The binder, a 90-residue minibinder, covers a β-sheet face, along with its flanking loops and the edge of a helix, on a DUF493 domain-containing protein from Campylobacterales. This surface mixes aromatic and aliphatic side chains with several lysines.

Target sequence: MVDLNKEKLKLDYPCSWVYKIVILQDDNAKKIVKDVLGGRTHTLKASKTSKKGKFASFNIDLIVHNDEDRTYLYEILGKHSQIKMVL

Starting binder: GSSDITLEQVLEIARRIAKAFIDIKILFKEDPELAEFLEESIEDWAEDQEKRIKDPKLKKFFKKFFKFIKSGDPKEAEELIKEFAKKFKQ

Computed backbone of the complex, before any changes:
Amino acid sequence: MVDLNKEKLKLDYPCSWVYKIVILQDDNAKKIVKDVLGGRTHTLKASKTSKKGKFASFNIDLIVHNDEDRTYLYEILGKHSQIKMVL
Amino acid sequence: GSSDITLEQVLEIARRIAKAFIDIKILFKEDPELAEFLEESIEDWAEDQEKRIKDPKLKKFFKKFFKFIKSGDPKEAEELIKEFAKKFKQ
């Protein structure tokens, strides 16, 4: 009972999570995301392009199952050579 | 809702923001278009995460943290995160 705030603040898994990636506009976002996620269910949506049009950002929405799953996805997205940044 | 973000997730998001700002500081000299776009992307992503925070104490921390990191020195972020985490868990 003393830690009711702590218990109420924990995220209930599974839950939706949105990652944002930045790539070159000319690169194929669908192929890059498929390389990383394989057959994992997700929604991929274009977000913005840079003012000169060289870069583009995409939102990846998917269900994550626990803290380990969420953190691992950050790691593998960030390791892909064509992804300039993952958030 | 089950979509509420935990303290630990808010702190991890805060760490990601700070690391991202550290990483892009070097890029402003080398690739300013990329650096500017990454900065805008961090801001957009941070706004999206803020909307997920329901606890007013966490939301207030996140807003102040983001303002501090954007205008100040992101290397100081970890100390602020640790101090808040200690205080919040008491």
């Amino acid at each position: 009972m003393v830690d009711l705030n702590k218990e109420k603040l924990k995220l209930d898994y599974p839950c939706s999570w949105v990652y944002k990636i930045v790539i070159l506009q000319d690169d194929n976002a669908k192929k890059i995301v498929k390389d990383v996620l394989g057959g994992r269910t997700h929604t991929l949506k274009a977000s913005k392009t840079s003012k000169k049009g060289k870069f583009a950002s995409f939102n990846i929405d998917l269900i994550v199952h626990n803290d380990e799953d969420r953190t691992y996805l950050y790691e593998i997205l960030g390791k892909h050579s064509q992804i300039k940044m993952v958030l | 809702g089950s979509s509420d973000i935990t303290l630990e997730q808010v702190l991890e998001i805060a760490r990601r923001i700070a690391k991202a700002f550290i990483d892009i500081k070097i890029l402003f000299k080398e690739d300013p278009e990329l650096a500017e776009f990454l900065e805008e992307s961090i801001e957009d992503w941070a706004e999206d995460q803020e909307k997920r925070i329901k606890d007013p104490k966490l939301k207030k921390f996140f807003k102040k943290f983001f303002k501090f990191i954007k205008s100040g020195d992101p290397k100081e972020a970890e100390e602020l995160i640790k101090e808040f985490a200690k205080k919040f868990k008491q």

All structures and outcomes here are computed, not measured, and may be mistaken. Substitutions are always in the binder, and the residues they touch belong to the target. Each mutant is built on and compared with the baseline, the best design so far.

## Mutant 1: A20F

Ala20, in the binder's first helix, rests against target Met85. What does a large ring do here?

Result: Computed binding goes down. Phe20 meets Leu87 instead, and binder Arg52 loses its hydrogen bond to the target, although binder Glu36 gains a salt bridge with Lys51. The ring may be too bulky.

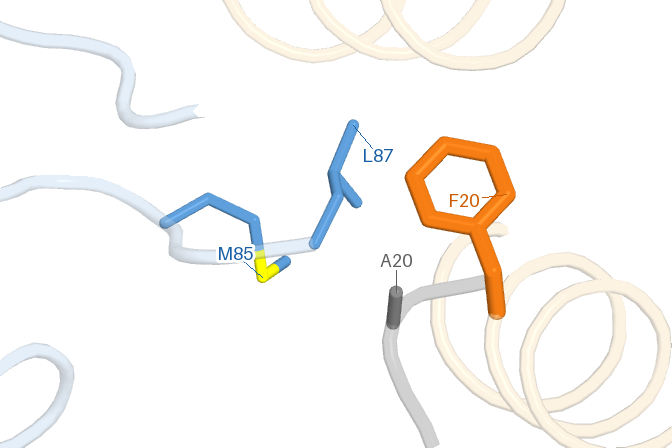
A20F near Met85 and Leu87, with the old side chain gray, the new one orange and target residues blue. Only one of the repeated predictions is pictured each time, with dashes for its possible hydrogen bonds; only those that persist from model to model count as bonds in the text.

## Mutant 2: T6K

Thr6, in a binder loop, touches target Leu11. How does a long, charged side chain compare?

Result: The score is essentially unchanged. Lys6 finds no lasting partner, so the Leu11 contact seems dispensable.

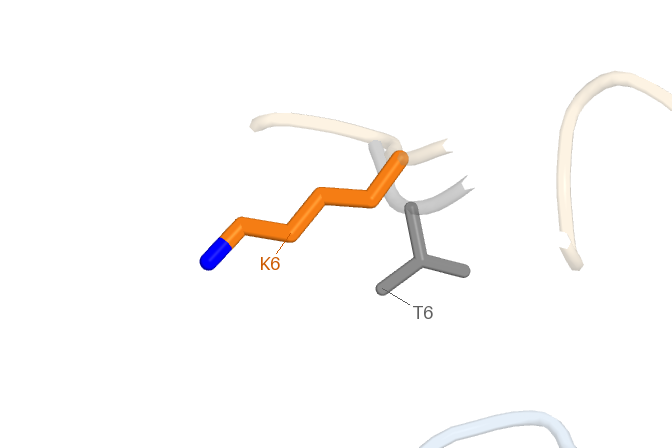
T6K, with the old binder laid onto the new pose and no target residue close enough to draw.

## Mutant 3: R52K

Arg52, in the second helix, lies against target Trp17 and hydrogen-bonds to the Ser16 backbone. Is one positive charge as good as another?

Result: The mutant underperforms in silico. Lys52 only grazes Trp17, the pose shifts, and binder Ile13 loses Trp17. Arginine's flat, hydrogen-bonding tip probably matters beyond its charge.

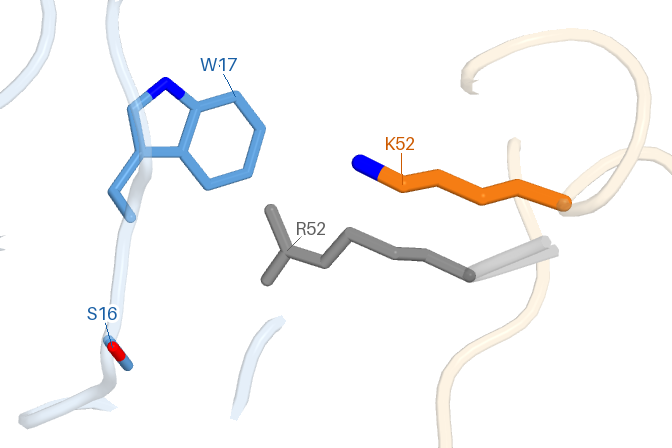
R52K beside target Ser16 and Trp17.

## Mutant 4: Q9N + F37N

Gln9 touches target Leu11 and Trp17 and hydrogen-bonds to Tyr13. Phe37 lies across Val22, the Lys48–Ser50 stretch and Phe55–Ser57. What happens with asparagine at both positions?

Result: The binder is far less likely to bind, by the model, which cannot place it reliably. Losing the ring's broad contact is a plausible cause, but the two effects cannot be separated.

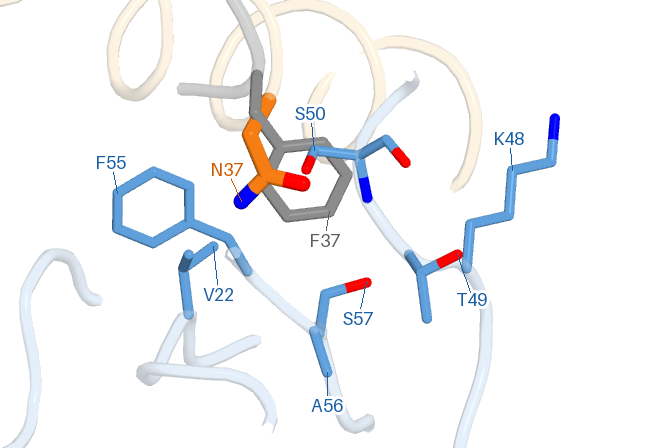
F37N with target residues including Val22, Phe55 and Ser57.

## Mutant 5: Q9Y + F88E

Gln9 sits by target Leu11, Tyr13 and Trp17, while Phe88, in the fourth helix, has no stable target contact. What follows from adding a ring at one and removing it at the other?

Result: This pair is inferior by the score. Tyr9 touches Leu9 and Trp17 without bonding to Tyr13, and Glu88 stays off the target. The pose shifts, and binder Glu12, Ile13 and Ala20 lose contacts. Either substitution could be responsible.

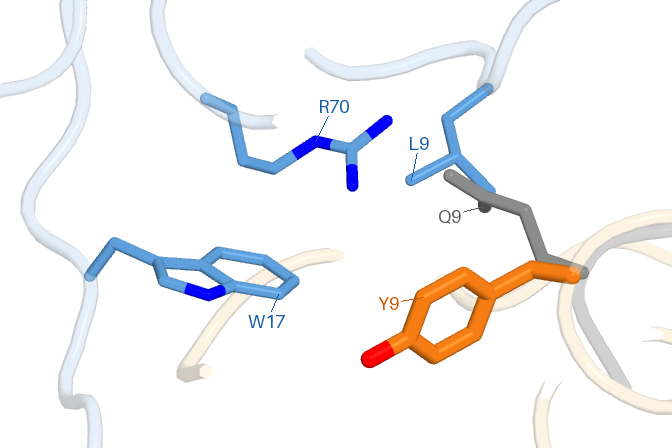
Q9Y near target Leu9, Trp17 and Arg70, with the old binder laid onto the new pose.

## Mutant 6: L38Q

Leu38, in the second helix, contacts target Val22 and Met85. How does a polar amide fare beside them?

Result: The mutant is predicted to bind more tightly and becomes the baseline. Gln38 keeps Met85 but leaves Val22. The pose shifts: binder Leu27 reaches Met85 as Ala20 leaves it, Glu8 meets Leu9, and Glu33 rests on Lys54. The benefit may come from this reseating.

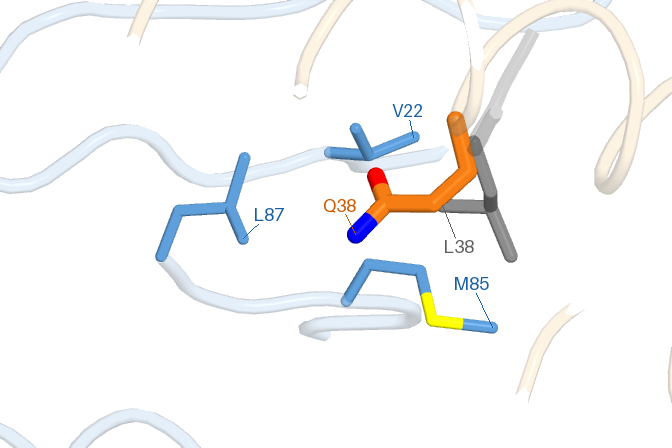
L38Q among target Val22, Met85 and Leu87.

## Mutant 7: Q38M

Gln38 now touches target Met85. Does nonpolar methionine, of similar length, serve equally well?

Result: Computed binding falls. Met38 still touches Met85, but binder Leu27 and Leu34 lose it, and Glu33 slips off Lys54. Glutamine seems to support the surrounding contacts better.

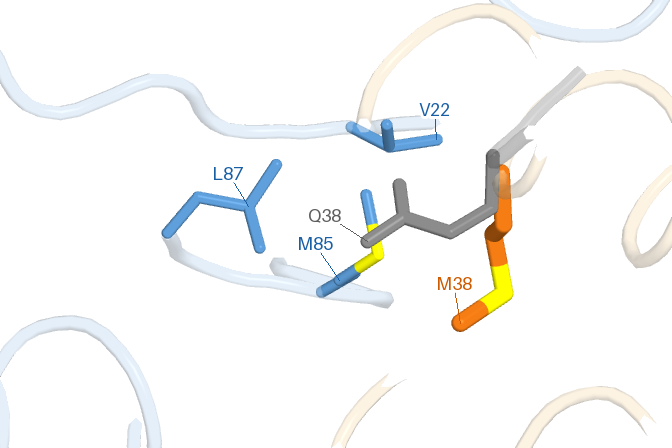
Q38M with target Val22, Met85 and Leu87.

## Mutant 8: E12V

Glu12, in the first helix, originally formed a salt bridge with target Arg70 but has no persistent partner in this baseline. What does a small, branched side chain change?

Result: It outperforms the baseline in silico and is carried forward. Val12 nestles against Leu9, Leu11 and Trp17, probably covering a hydrophobic patch that suits a carboxylate poorly.

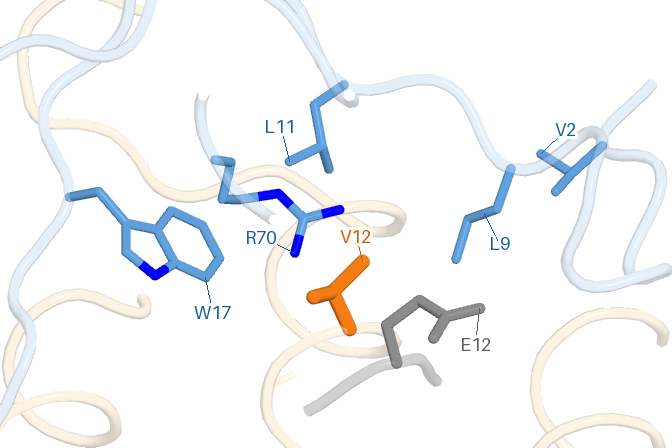
E12V near target Leu9, Leu11, Trp17 and Arg70.

## Mutant 9: E33R

Glu33, early in the second helix, lies against target Lys54 and Phe55. Does reversing its charge matter?

Result: The model finds little difference, and Glu33 stays. Arg33 sits near the like-charged Lys52, while binder Gln38 gains a hydrogen bond to the Lys84 backbone. Such effects may offset each other.

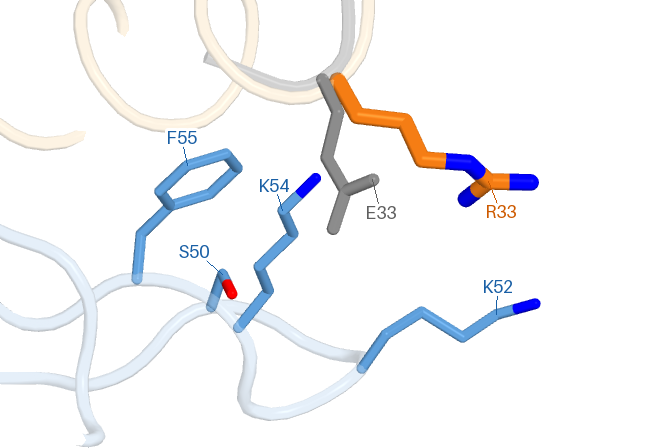
E33R beside target Ser50, Lys52, Lys54 and Phe55.

## Mutant 10: F37S + Q38M

Phe37 spans the target sheet from Val22 to Ser57, and Gln38 touches Met85. What do serine and methionine make of this site?

Result: Predicted binding is much weaker. Ser37 retains only Phe55, and Met38 touches Lys84 and Met85. Q38M alone cost less in an earlier baseline, which suggests that the missing ring does much of the damage.

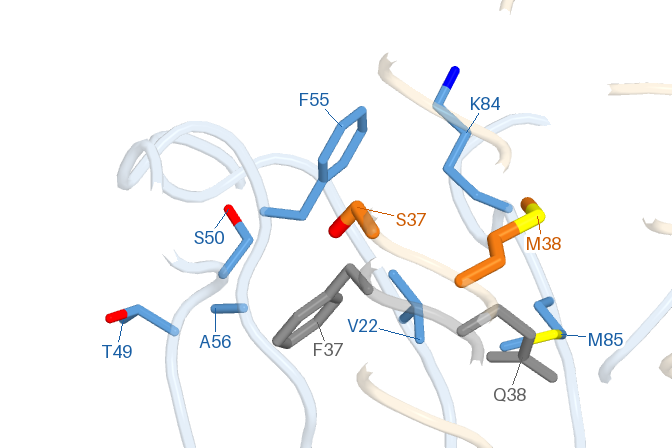
F37S + Q38M with target residues including Val22, Phe55, Lys84 and Met85.

## Mutant 11: V12I + K82F

Val12 contacts target Leu9, Leu11 and Trp17, while Lys82, in the fourth helix, has no regular partner. What does extra hydrophobic surface do?

Result: The mutant is level by the score and is not kept. Ile12 holds Leu11 and Trp17 but trades Leu9 for Arg70, and Phe82 reaches Val2 and Leu4. New contacts need not improve a prediction.

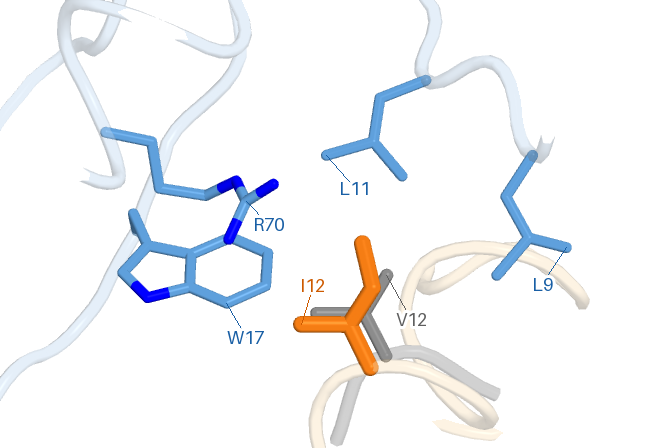
V12I near target Leu9, Leu11, Trp17 and Arg70.

## Mutant 12: F37Q

Phe37 covers target Val22, Phe55 and the neighboring strand residues. Can glutamine take its place?

Result: Computed binding drops steeply, and no dependable pose emerges. This substitution isolates position 37, whose ring appears to anchor the binder in a way a flexible amide cannot.

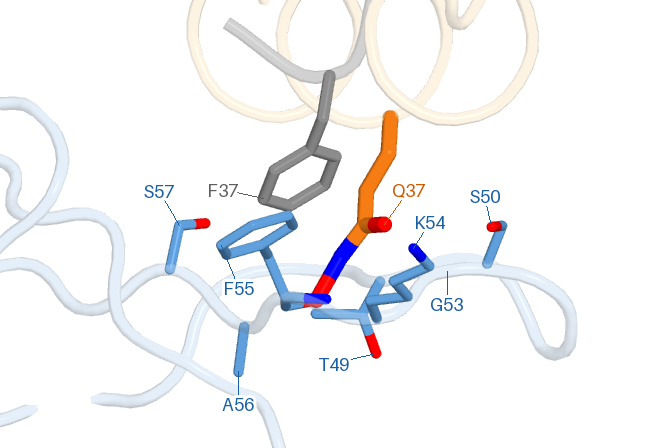
F37Q with target residues including Thr49, Ser50, Phe55 and Ser57.

## Mutant 13: E8K

Glu8, in the first helix, touches target Leu9 and Lys10. What does the opposite charge do here?

Result: The mutant is about as likely to bind, by the model, so Glu8 remains. Lys8 touches Lys10 and Leu11 and forms a salt bridge with Asp67. This position seems to accept either charge.

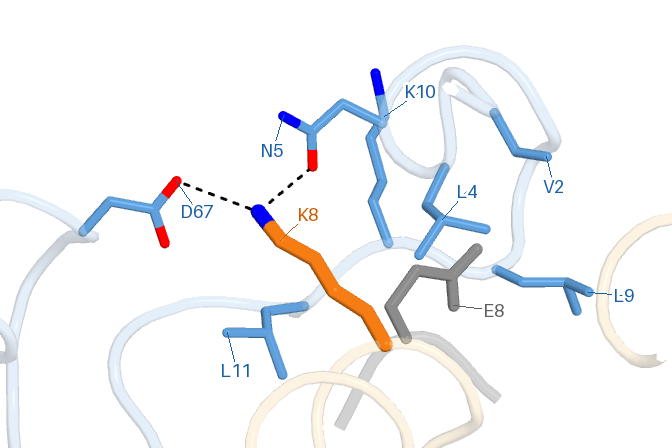
E8K near target Leu9, Lys10, Leu11 and Asp67.

## Mutant 14: R16M

Arg16, in the first helix, hydrogen-bonds to target Tyr74 and lies against both Tyr74 and Leu87. Is a long, uncharged chain enough?

Result: The mutant is predicted to bind more weakly. Met16 leaves both partners for Trp17, perhaps because it lacks arginine's reach and hydrogen-bond donors.

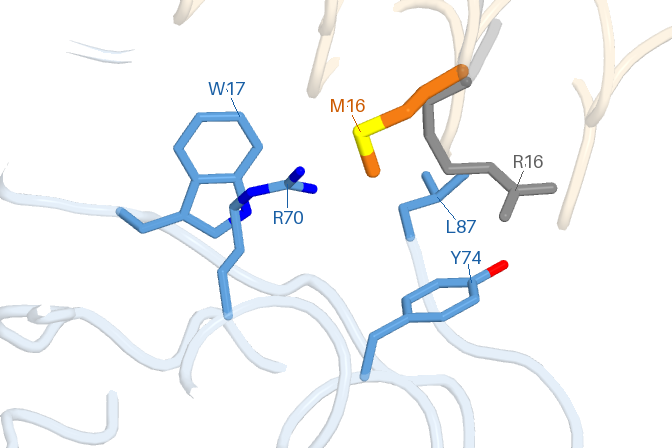
R16M among target Trp17, Arg70, Tyr74 and Leu87.

## Mutant 15: F37Y + Q38S

Phe37 lies on the target sheet, next to Gln38 on Met85. How do two hydroxyl-bearing replacements fare?

Result: Together they underperform in silico. Tyr37 keeps most of the ring's contacts and hydrogen-bonds to Ser57 and the Lys48 backbone. Ser38 touches Met85, but binder Leu27 and Leu34 lose it. The milder decline than with nonaromatic residues at 37 fits a need for a ring, though either substitution could cause it.

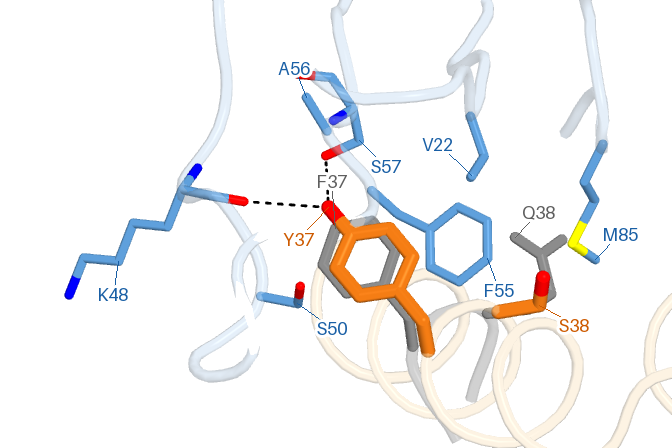
F37Y + Q38S with target residues including Lys48, Phe55, Ser57 and Met85.

## Mutant 16: R16N + K89I

Arg16 engages target Tyr74 and Leu87, whereas Lys89 has no consistent contact in this baseline. What do a short amide and a hydrophobic chain bring?

Result: The score ranks this mutant as inferior. Asn16 touches Tyr74 without the hydrogen bond and loses Leu87, while Ile89 finds Leu9. This agrees with R16M in pointing to arginine, although K89I may contribute.

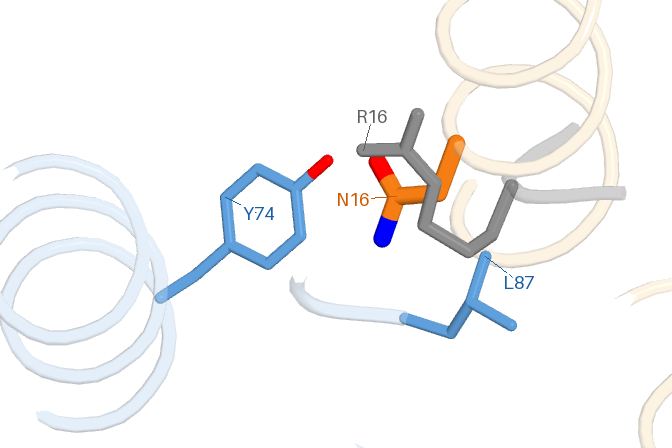
R16N beside target Tyr74 and Leu87.

## Mutant 17: L34Y + W45F

Leu34 touches target Phe55, Lys84 and Met85. Trp45 lies against Lys20 and Leu87 and hydrogen-bonds to the Val18 backbone. What happens when one grows and the other shrinks?

Result: The pair is superior by the score and is kept. Tyr34 holds Phe55 and Lys84, leaves Met85 and hydrogen-bonds to the Lys84 backbone. Phe45 keeps Lys20 and Leu87 without the hydrogen bond. Binder Asp31 gains a salt bridge with Lys54, and Glu33 bonds to Ser50. These polar links may explain the gain, but neither substitution can be credited alone.

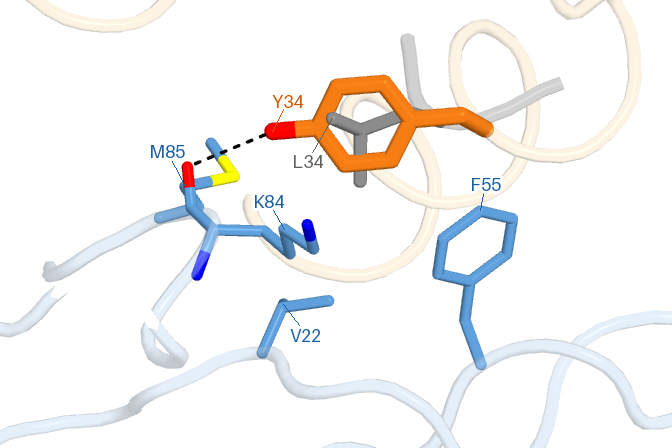
L34Y near target Val22, Phe55, Lys84 and Met85.

## What the predictions favor

The best design carries E12V + L34Y + L38Q + W45F. It is far superior to the start by the score, and its predicted interface is confident.

Final binder: GSSDITLEQVLVIARRIAKAFIDIKILFKEDPEYAEFQEESIEDFAEDQEKRIKDPKLKKFFKKFFKFIKSGDPKEAEELIKEFAKKFKQ

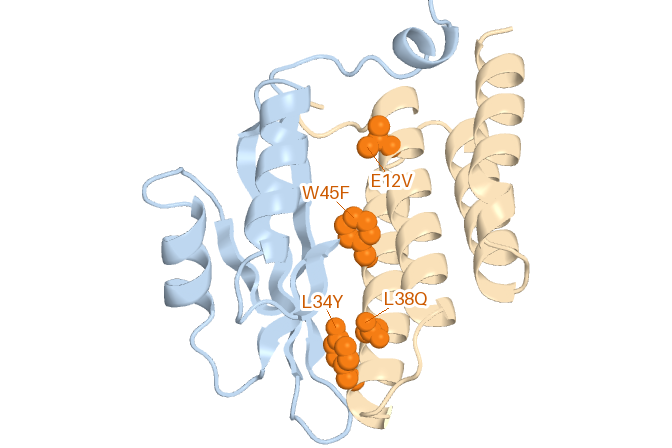
The final complex, with the target pale blue, the binder pale orange and side chains that differ from the start as orange spheres.

The predictions most strongly favor phenylalanine at binder position 37, spread over target Val22, Phe55 and the adjoining strands. They also favor a branched hydrophobic residue at 12 against Leu11 and Trp17, arginine at 16 for Tyr74 and Leu87, and glutamine at 38 beside Met85. Tyrosine at 34, by Phe55 and Lys84, and phenylalanine at 45, by Lys20 and Leu87, are supported as a pair. Binder Asp31 and Asp44 form salt bridges with target lysines, though neither was varied, and positions 6, 8 and 33 tolerate the charge changes tried.

The predictions argue against nonaromatic polar residues at 37, methionine at 38 and replacing Arg16. In the starting pose they also disfavor a large ring at 20 and lysine at 52.